Biochemist: The target is a bacteriocin from Cyanophyceae: MDKQKLLSSARSFGAEARANQRSSFMTKDDREDLIHTAGVAKWGDLPEELRDGLQAAWNEGFEAESKTYFS

The starting antibody Fv, numbered sequentially along its heavy chain (HC) and light chain (LC), is: VH: EVQLVESGPALVKPTQTLTLTCSFSGFSLSTPGVSVSWIRQPPGKALEWLALIRYSEDYQYITYSSSLKTRLTISKDTSKSQVVLTMTNMDPVDTATYYCARLSLFPGTSYYGFDLWGRGTLVTVSS VL: QPVLTQPPSASGTPGQRVTISCSGSSSDIGIVRASWYQQVPGTAPKLLIYGSSKRPSGVPDRFSGSKSATSASLAISGLQSEDEADYYCAAPDLSRPLAWVFGGGTKLTVL

Predicted structure:
């Protein structure tokens, strides 16, 4: 289990949701892809601390996204 | 009909700036989850992603290949269904077929794919 | 720059099942969200698979995709002569939204 890859993936998924102006909630597809990256069968198989960290990383990516370009 | 068509010069001299236009029809960049990207392919070589532009209801989003960022500018002509790519300081290694392609979010999912491609336009950089 | 690695070539006989792998060089590659493209020489690429395993409308179900934590795979069952083409994987660059990386491509020969 590569914890840093999981956190990076979650952050990227959140930023991408913001870029598309989707809901501020982690999607079923985002969770499904994170469990595959982790090598576990279901979301509940992840340690609670890691699940909370992934949700926090997702939220960080969503909030950090900046997309306005003017010149 | 839903399509993209690339246009621009077939021949460019080294150091010149390349300007390519992607004209699209049958869809709108204002459609949620829809973006336009430029992707190139040198003869006999792999596809290389260059840039993407997406409009959202609140703002414009643009991103570039990190290795080519200083040479690329992508923009939308707001009065037309067109996306424009400029690439500065062209070199013979930039000889390639240049494609514009639509990147679409598939409804009900968080997944994207380049689901519509132009035919491509060959740009040769030669002195 | 992140790299997606594919075998440069693959081959099979008609009716056989062939797989093509795709692996990312670093944690900056969203391999679990890979997409796959078929390119017949002289033509533009065509989307076969998105979200690692989903088929857009019009793509035959003999094309399938799968993933692991570090790789994606395209499988073609019931191989046909018209499947002879170049195949590219692509995946999101996790460093920023909607940025993508393409693999080096695999030339599939139907023997």
């Amino acid at each position: 289990m590569d914890k840093q890859k999981l956190l990076s993936s979650a952050r990227s998924f959140g930023a991408e949701a913001r870029a598309n102006q989707r809901s501020s909630f982690m999607t079923k597809d985002d969770r499904e892809d994170l469990i595959h990256t982790a090598g576990v069968a279901k979301w509940g198989d992840l340690p609670e601390e890691l699940r909370d960290g992934l949700q926090a990383a997702w939220n960080e990516g969503f909030e950090a996204e900046s997309k306005t370009y003017f010149s | 009909e839903v399509q993209l068509v690339e246009s621009g010069p077939a021949l460019v001299k080294p150091t010149q700036t390349l300007t390519l236009t992607c004209s699209f029809s049958g869809f709108s960049l204002s459609t949620p989850g829809v973006s336009v990207s430029w992707i190139r392919q040198p003869p006999g070589k792999a596809l290389e992603w260059l840039a993407l532009i997406r409009y959202s209801e609140d703002y414009q989003y643009i991103t570039y290949s990190s290795s080519l960022k200083t040479r690329l500018t992508i923009s939308k002509d707001t009065s037309k269904s067109q996306v424009v790519l400029t690439m500065t300081n062209m070199d013979p290694v930039d000889t390639a077929t240049y494609y514009c392609a639509r990147l679409s979010l598939f409804p009900g999912t968080s997944y994207y794919g380049f689901d519509l491609w132009g035919r491509g336009t060959l740009v040769t950089v030669s002195s | 720059q992140p790299v997606l690695t594919q075998p440069p070539s693959a081959s099979g006989t008609p009716g056989q099942r062939v797989t093509i792998s795709c692996s990312g060089s670093s944690s900056d590659i969203g391999i679990v969200r890979a997409s796959w493209y078929q390119q017949v020489p002289g033509t533009a690429p065509k989307l076969l698979i998105y979200g690692s395993s989903k088929r857009p409308s019009g793509v035959p179900d003999r094309f399938s995709g799968s993933k692991s934590a570090t790789s994606a795979s395209l499988a073609i069952s019931g191989l046909q002569s018209e499947d002879e083409a170049d195949y590219y994987c692509a995946a999101p660059d996790l460093s920023r939204p909607l940025a993508w990386v393409f693999g080096g491509g695999t030339k599939l020969t139907v023997l």

Structural biologist: All structures and binding outcomes here are computed predictions, not measurements.

Biochemist: Is binding gained or reduced with D to Y at HC position 58?

Structural biologist: Reduced, in the prediction. The aspartate in CDR-H2 only grazes target Q21. The tyrosine variant has no reliable pose, so contacts cannot explain the drop. The starting sequence remains the working design.

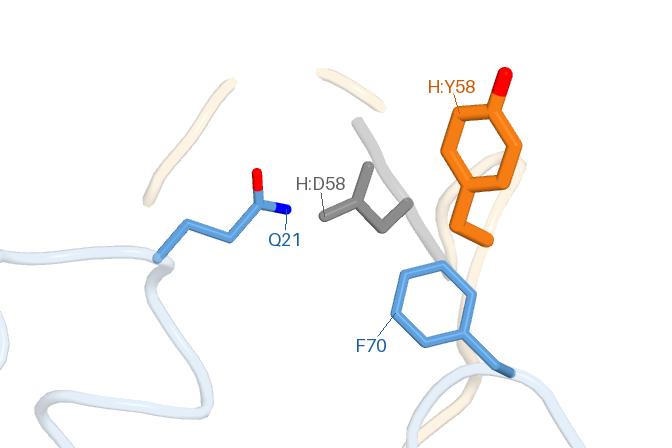
D to Y at HC 58, with the old side chain gray, the new one orange, and target Q21 and F70 blue. These views use one predicted model apiece and draw its polar contacts as dashes; the text goes by what most predictions agree on, which may be fewer bonds.

Biochemist: Is R to G at HC position 54 an improvement over the working design?

Structural biologist: No, it's predicted to be on par, and isn't kept. This CDR-H2 arginine's hydrogen bond to the target A19 backbone disappears, but HC Y61 settles against A19, perhaps compensating.

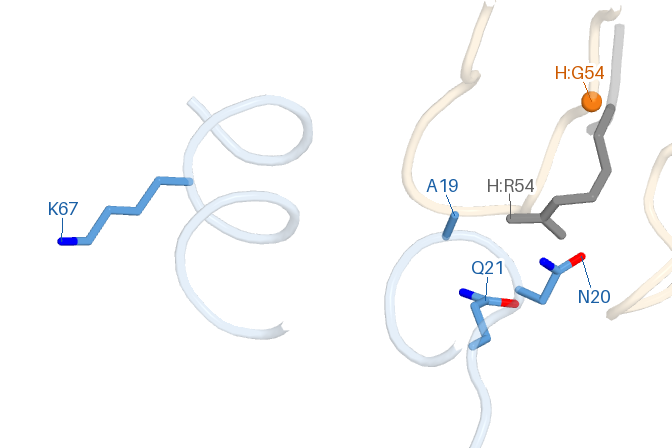
R to G at HC 54, with target A19, N20 and Q21.

Biochemist: I need a binder at least as good as the working design. Does G to L at LC position 30 clear that bar?

Structural biologist: Yes, and its predicted binding is far better. Glycine makes no lasting contact from CDR-L1, whereas leucine rests against target F13, plausibly burying hydrophobic surface.

The HC contacts also rearrange. HC R54 gains a salt bridge to target E16, the HC G33 backbone bonds to target N20, and HC S56 switches its hydrogen bond from target Q21 to the A19 backbone. This becomes the working design.

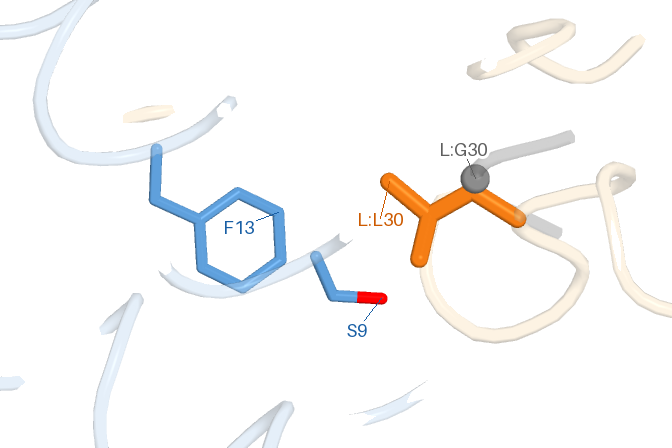
G to L at LC 30, with target S9 and F13.

Biochemist: Is binding gained or reduced with S to Y at HC position 56?

Structural biologist: Predicted binding is greatly reduced. Serine sits against target A19 and Y69, hydrogen bonding to both. Tyrosine still touches Y69 and bonds to target R18, but leaves A19, while neighboring HC E57 loses its salt bridge to R18. The ring may fit this part of CDR-H2 poorly.

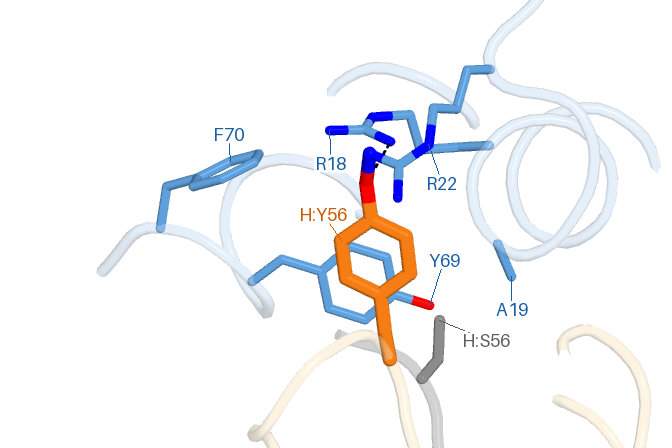
S to Y at HC 56, with target R18, A19 and Y69.

Biochemist: Does L to I at LC position 98 improve on the working design?

Structural biologist: No, the two are modelled as about equal. Leucine in CDR-L3 lies against target E16, and isoleucine only brushes it, suggesting that this contact matters little. Leucine stays.

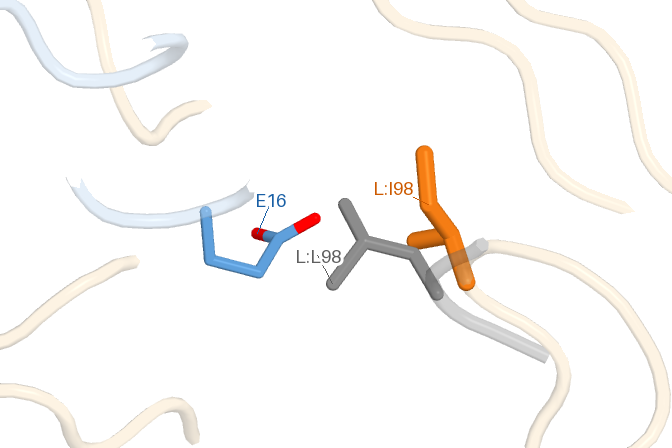
L to I at LC 98, with target E16.

Biochemist: Does Y to R at HC position 112 at least match the working design?

Structural biologist: No, it's predicted to fall far short. The CDR-H3 tyrosine hydrogen bonds to target E16 and N20. Arginine forms a salt bridge with E16 but drops N20, and HC R54 loses its own E16 bridge. The two arginines may compete for one carboxylate.

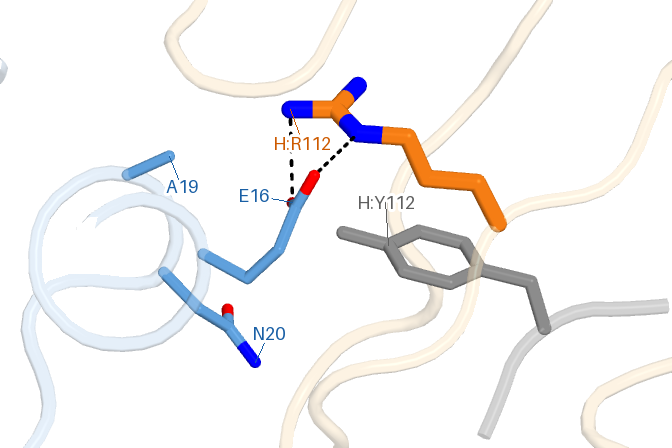
Y to R at HC 112, with target E16, A19 and N20.

Biochemist: Does binding rise or fall with G to P at HC position 33?

Structural biologist: It's expected to fall sharply. Glycine's backbone in CDR-H1 hydrogen bonds to target N20, which proline scarcely reaches. HC S56 also loses its bonds to target A19 and Y69. Proline lacks an amide hydrogen and restricts the backbone, which may unsettle both loops.

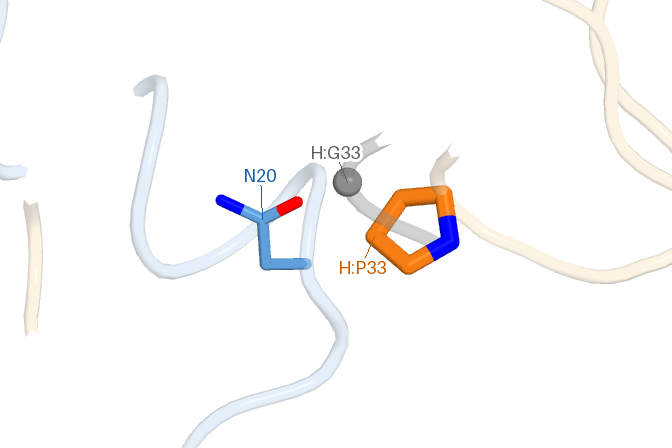
G to P at HC 33, with target N20.

Biochemist: Is R to K at HC position 54 an improvement?

Structural biologist: No, it's a large predicted step backward. Lysine keeps the charge but lies against target A19 instead of pairing with E16, and HC S56 loses its bonds to target A19 and Y69. Arginine's branched tip seems to matter now that it reaches E16, a bridge absent from the starting design, where glycine is tolerated.

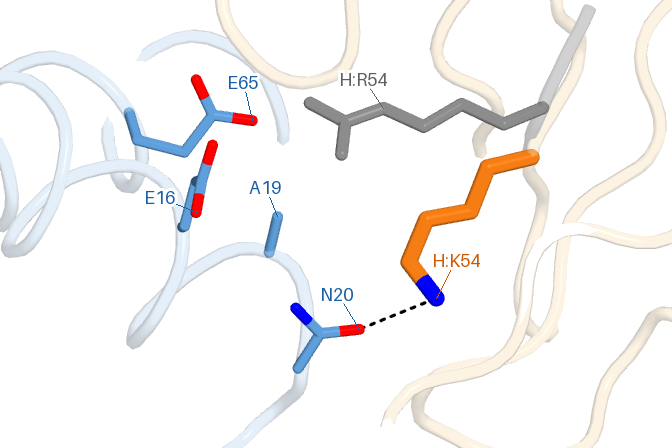
R to K at HC 54, with target E16, A19 and N20.

Biochemist: Does V to L at LC position 32 meet the bar of the working design?

Structural biologist: No, the prediction puts it far below. Valine in CDR-L1 touches target D33 and H36, while leucine retains only H36. Framework residue LC K67 also loses its salt bridge to target D33. Branching close to the backbone may suit this spot better.

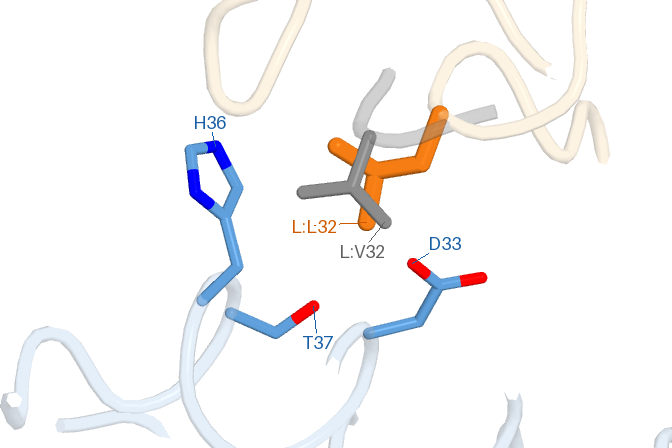
V to L at LC 32, with target D33, H36 and T37.

Biochemist: Is binding gained or reduced with S to N at HC position 110?

Structural biologist: Much reduced, as modelled. This CDR-H3 serine hydrogen bonds to target T27 and D30, and through its own backbone to D29. Asparagine keeps D30 and adds target R22, but gives up T27 and D29. Its larger amide probably cannot fit where the hydroxyl does.

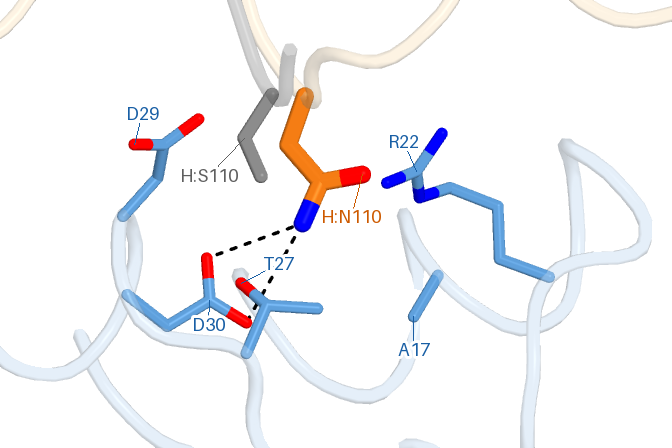
S to N at HC 110, with target R22, T27, D29 and D30.

Biochemist: Is I to T at LC position 29 better than the working design?

Structural biologist: No, it's a predicted step backward. Isoleucine's backbone in CDR-L1 bonds to target K5, whereas threonine holds no stable contact. The pose shifts, separating HC R54 from target E16. Either residue could make that backbone bond, so isoleucine may instead matter for loop shape.

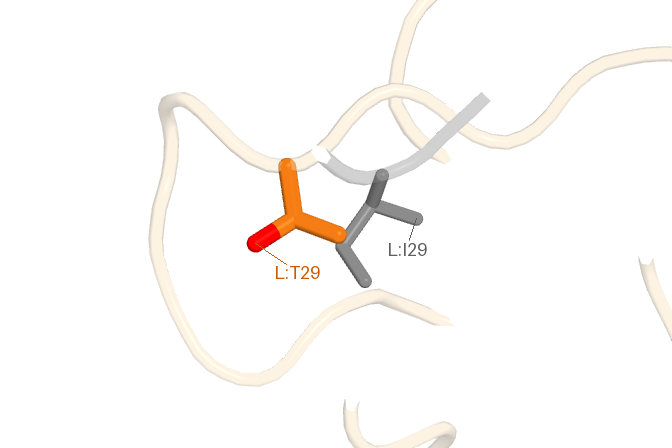
I to T at LC 29, with no target residue near enough to show.

Biochemist: Is S to G at HC position 110 at least as good as the working design?

Structural biologist: No, computed binding falls well short. Glycine loses the bonds to target T27, D29 and D30 and merely skims E16. The HC R54 salt bridge goes too. Together with the asparagine result, this suggests the site needs both small size and a hydroxyl.

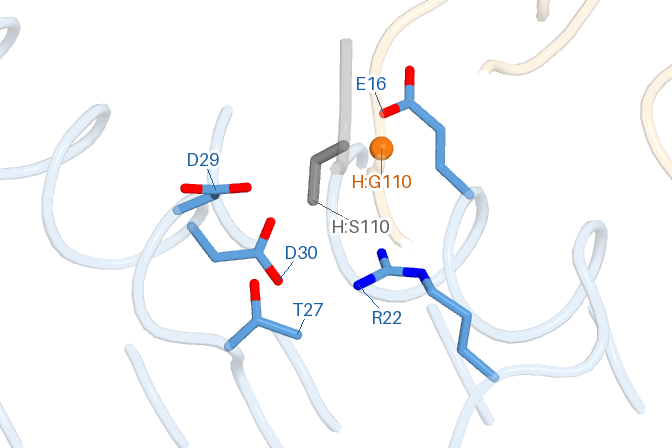
S to G at HC 110, with target E16, T27, D29 and D30.

Biochemist: Does R to N at HC position 54 strengthen or weaken binding?

Structural biologist: It greatly weakens predicted binding. Asparagine hydrogen bonds to target N20 and the A19 backbone but, being neutral, cannot replace the E16 salt bridge. HC G33 and HC S56 also lose hydrogen bonds, again suggesting that arginine supports a wider network.

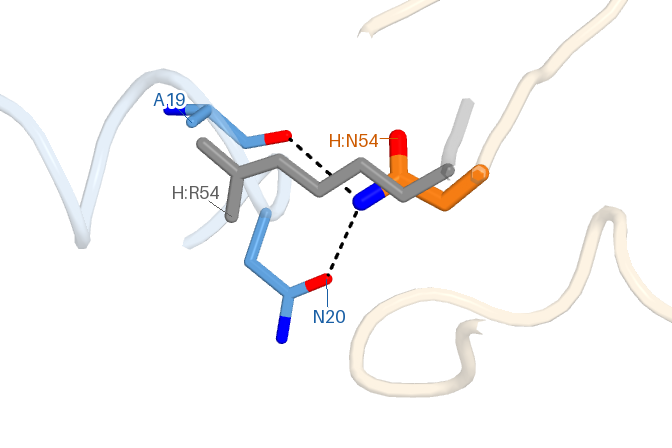
R to N at HC 54, with the old binder overlaid on the new pose beside target A19 and N20.

Biochemist: Is V to I at LC position 32 an improvement?

Structural biologist: Yes, a predicted improvement, and it joins the working design. Isoleucine keeps both target D33 and H36, although LC I29 loses its bond to target K5. The contacts alone don't explain the gain. Unlike leucine, isoleucine preserves valine's branching, and its extra carbon may fill the space better.

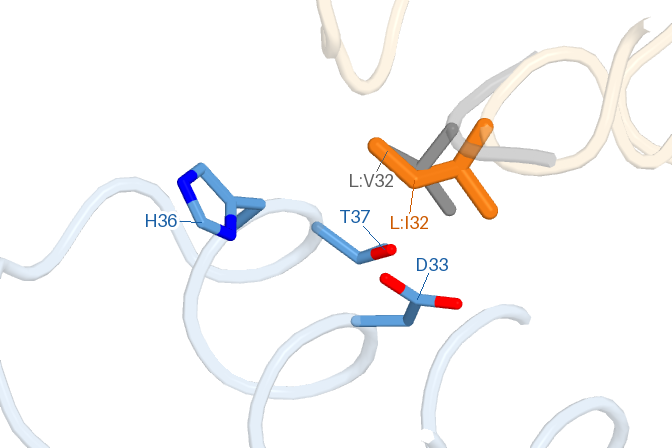
V to I at LC 32, with target D33, H36 and T37.

Biochemist: On this new working design, does S to Y at HC position 56 clear the bar?

Structural biologist: No, it's again predicted to fall far short. Tyrosine contacts target R18, Q21 and Y69 but abandons serine's hold on A19. HC E57 loses its bridge to target R18, and HC R54 switches from target E16 to E65. The new contacts apparently don't repay those losses.

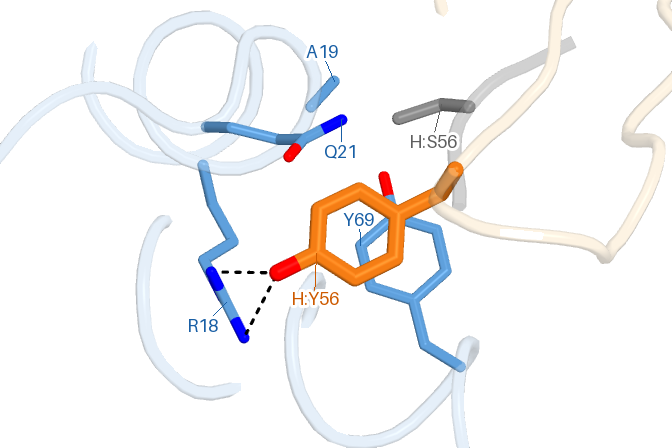
S to Y at HC 56, with target R18, A19, Q21 and Y69.

Biochemist: Is binding gained or reduced with Y to S at HC position 59?

Structural biologist: Reduced, by prediction. The CDR-H2 tyrosine spans target T68 and Y69, while serine reaches only Y69. HC Y61 picks up contacts with both, but seemingly cannot replace the lost ring's broad surface.

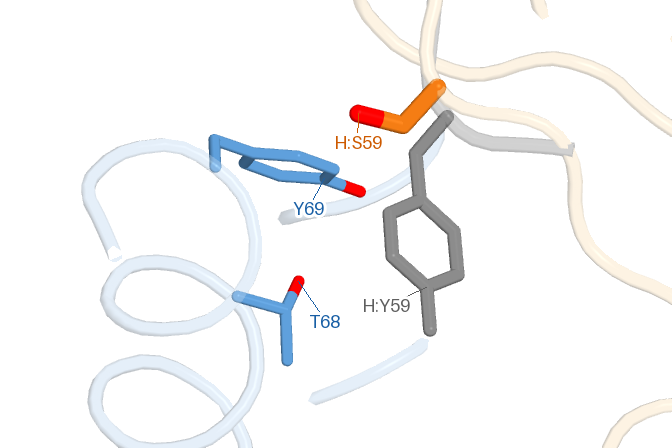
Y to S at HC 59, with target T68 and Y69.

Biochemist: Is S to R at HC position 56 an improvement over the working design?

Structural biologist: Yes, predicted binding improves, and the substitution is kept. Arginine gives up serine's hydrogen bonds to target A19 and Y69, but still lies against both and bonds to N20. Meanwhile HC P32 and HC G33 let go of target N20. Arginine's flexible chain may follow a surface that tyrosine's rigid ring cannot.

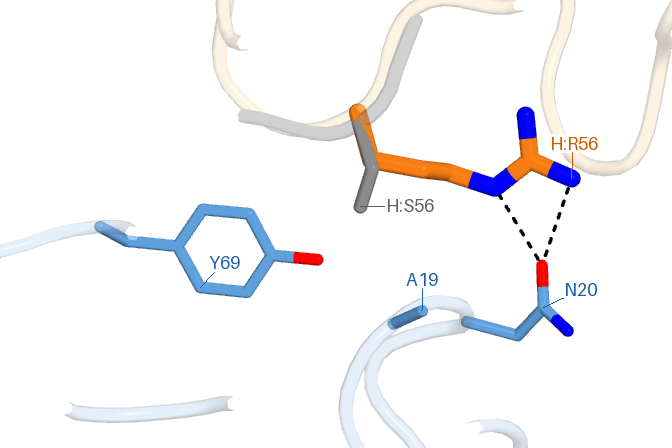
S to R at HC 56, with target A19, N20 and Y69.

Biochemist: Which design is best overall?

Structural biologist: The one combining G to L at LC 30, V to I at LC 32 and S to R at HC 56. It is predicted to bind far better than the start, with a confidently modelled interface.

Its sequence is: VH: EVQLVESGPALVKPTQTLTLTCSFSGFSLSTPGVSVSWIRQPPGKALEWLALIRYREDYQYITYSSSLKTRLTISKDTSKSQVVLTMTNMDPVDTATYYCARLSLFPGTSYYGFDLWGRGTLVTVSS VL: QPVLTQPPSASGTPGQRVTISCSGSSSDILIIRASWYQQVPGTAPKLLIYGSSKRPSGVPDRFSGSKSATSASLAISGLQSEDEADYYCAAPDLSRPLAWVFGGGTKLTVL

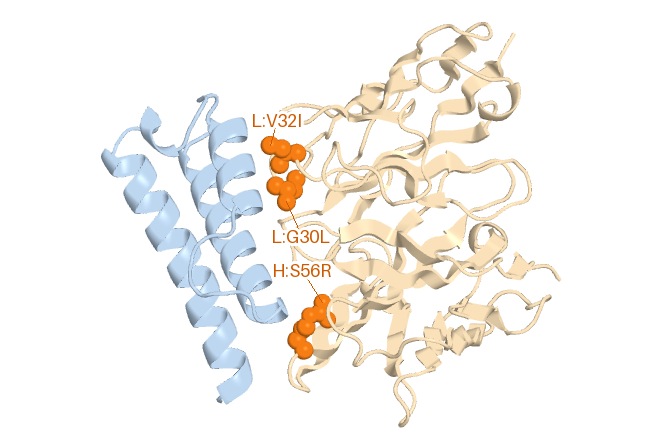
The final complex, with the target pale blue, the binder pale orange, and side chains that differ from the start as orange spheres.

Biochemist: What does this target want from a binder?

Structural biologist: On the LC, the predictions favor hydrophobic side chains of the appropriate shape: leucine at 30 against target F13, and isoleucine at 32 against target D33 and H36. Nearby, positively charged LC R33 pairs with target D30 and D33, and LC K67 with D33, though neither is varied here.

On the HC, they favor arginine at 54 for target E16, a long, flexible arginine at 56 for target A19, N20 and Y69, and an aromatic ring at 59 over target T68 and Y69. In CDR-H3, they prefer serine at 110 for target T27, D29 and D30, and tyrosine at 112 linking target E16 and N20.

They disfavor tyrosine at HC 56 or 58, proline at HC 33 and arginine at HC 112. They also disfavor threonine at LC 29, and even conservative choices such as lysine at HC 54 or leucine at LC 32, which suggests that matching charge or hydrophobicity is not enough without matching shape.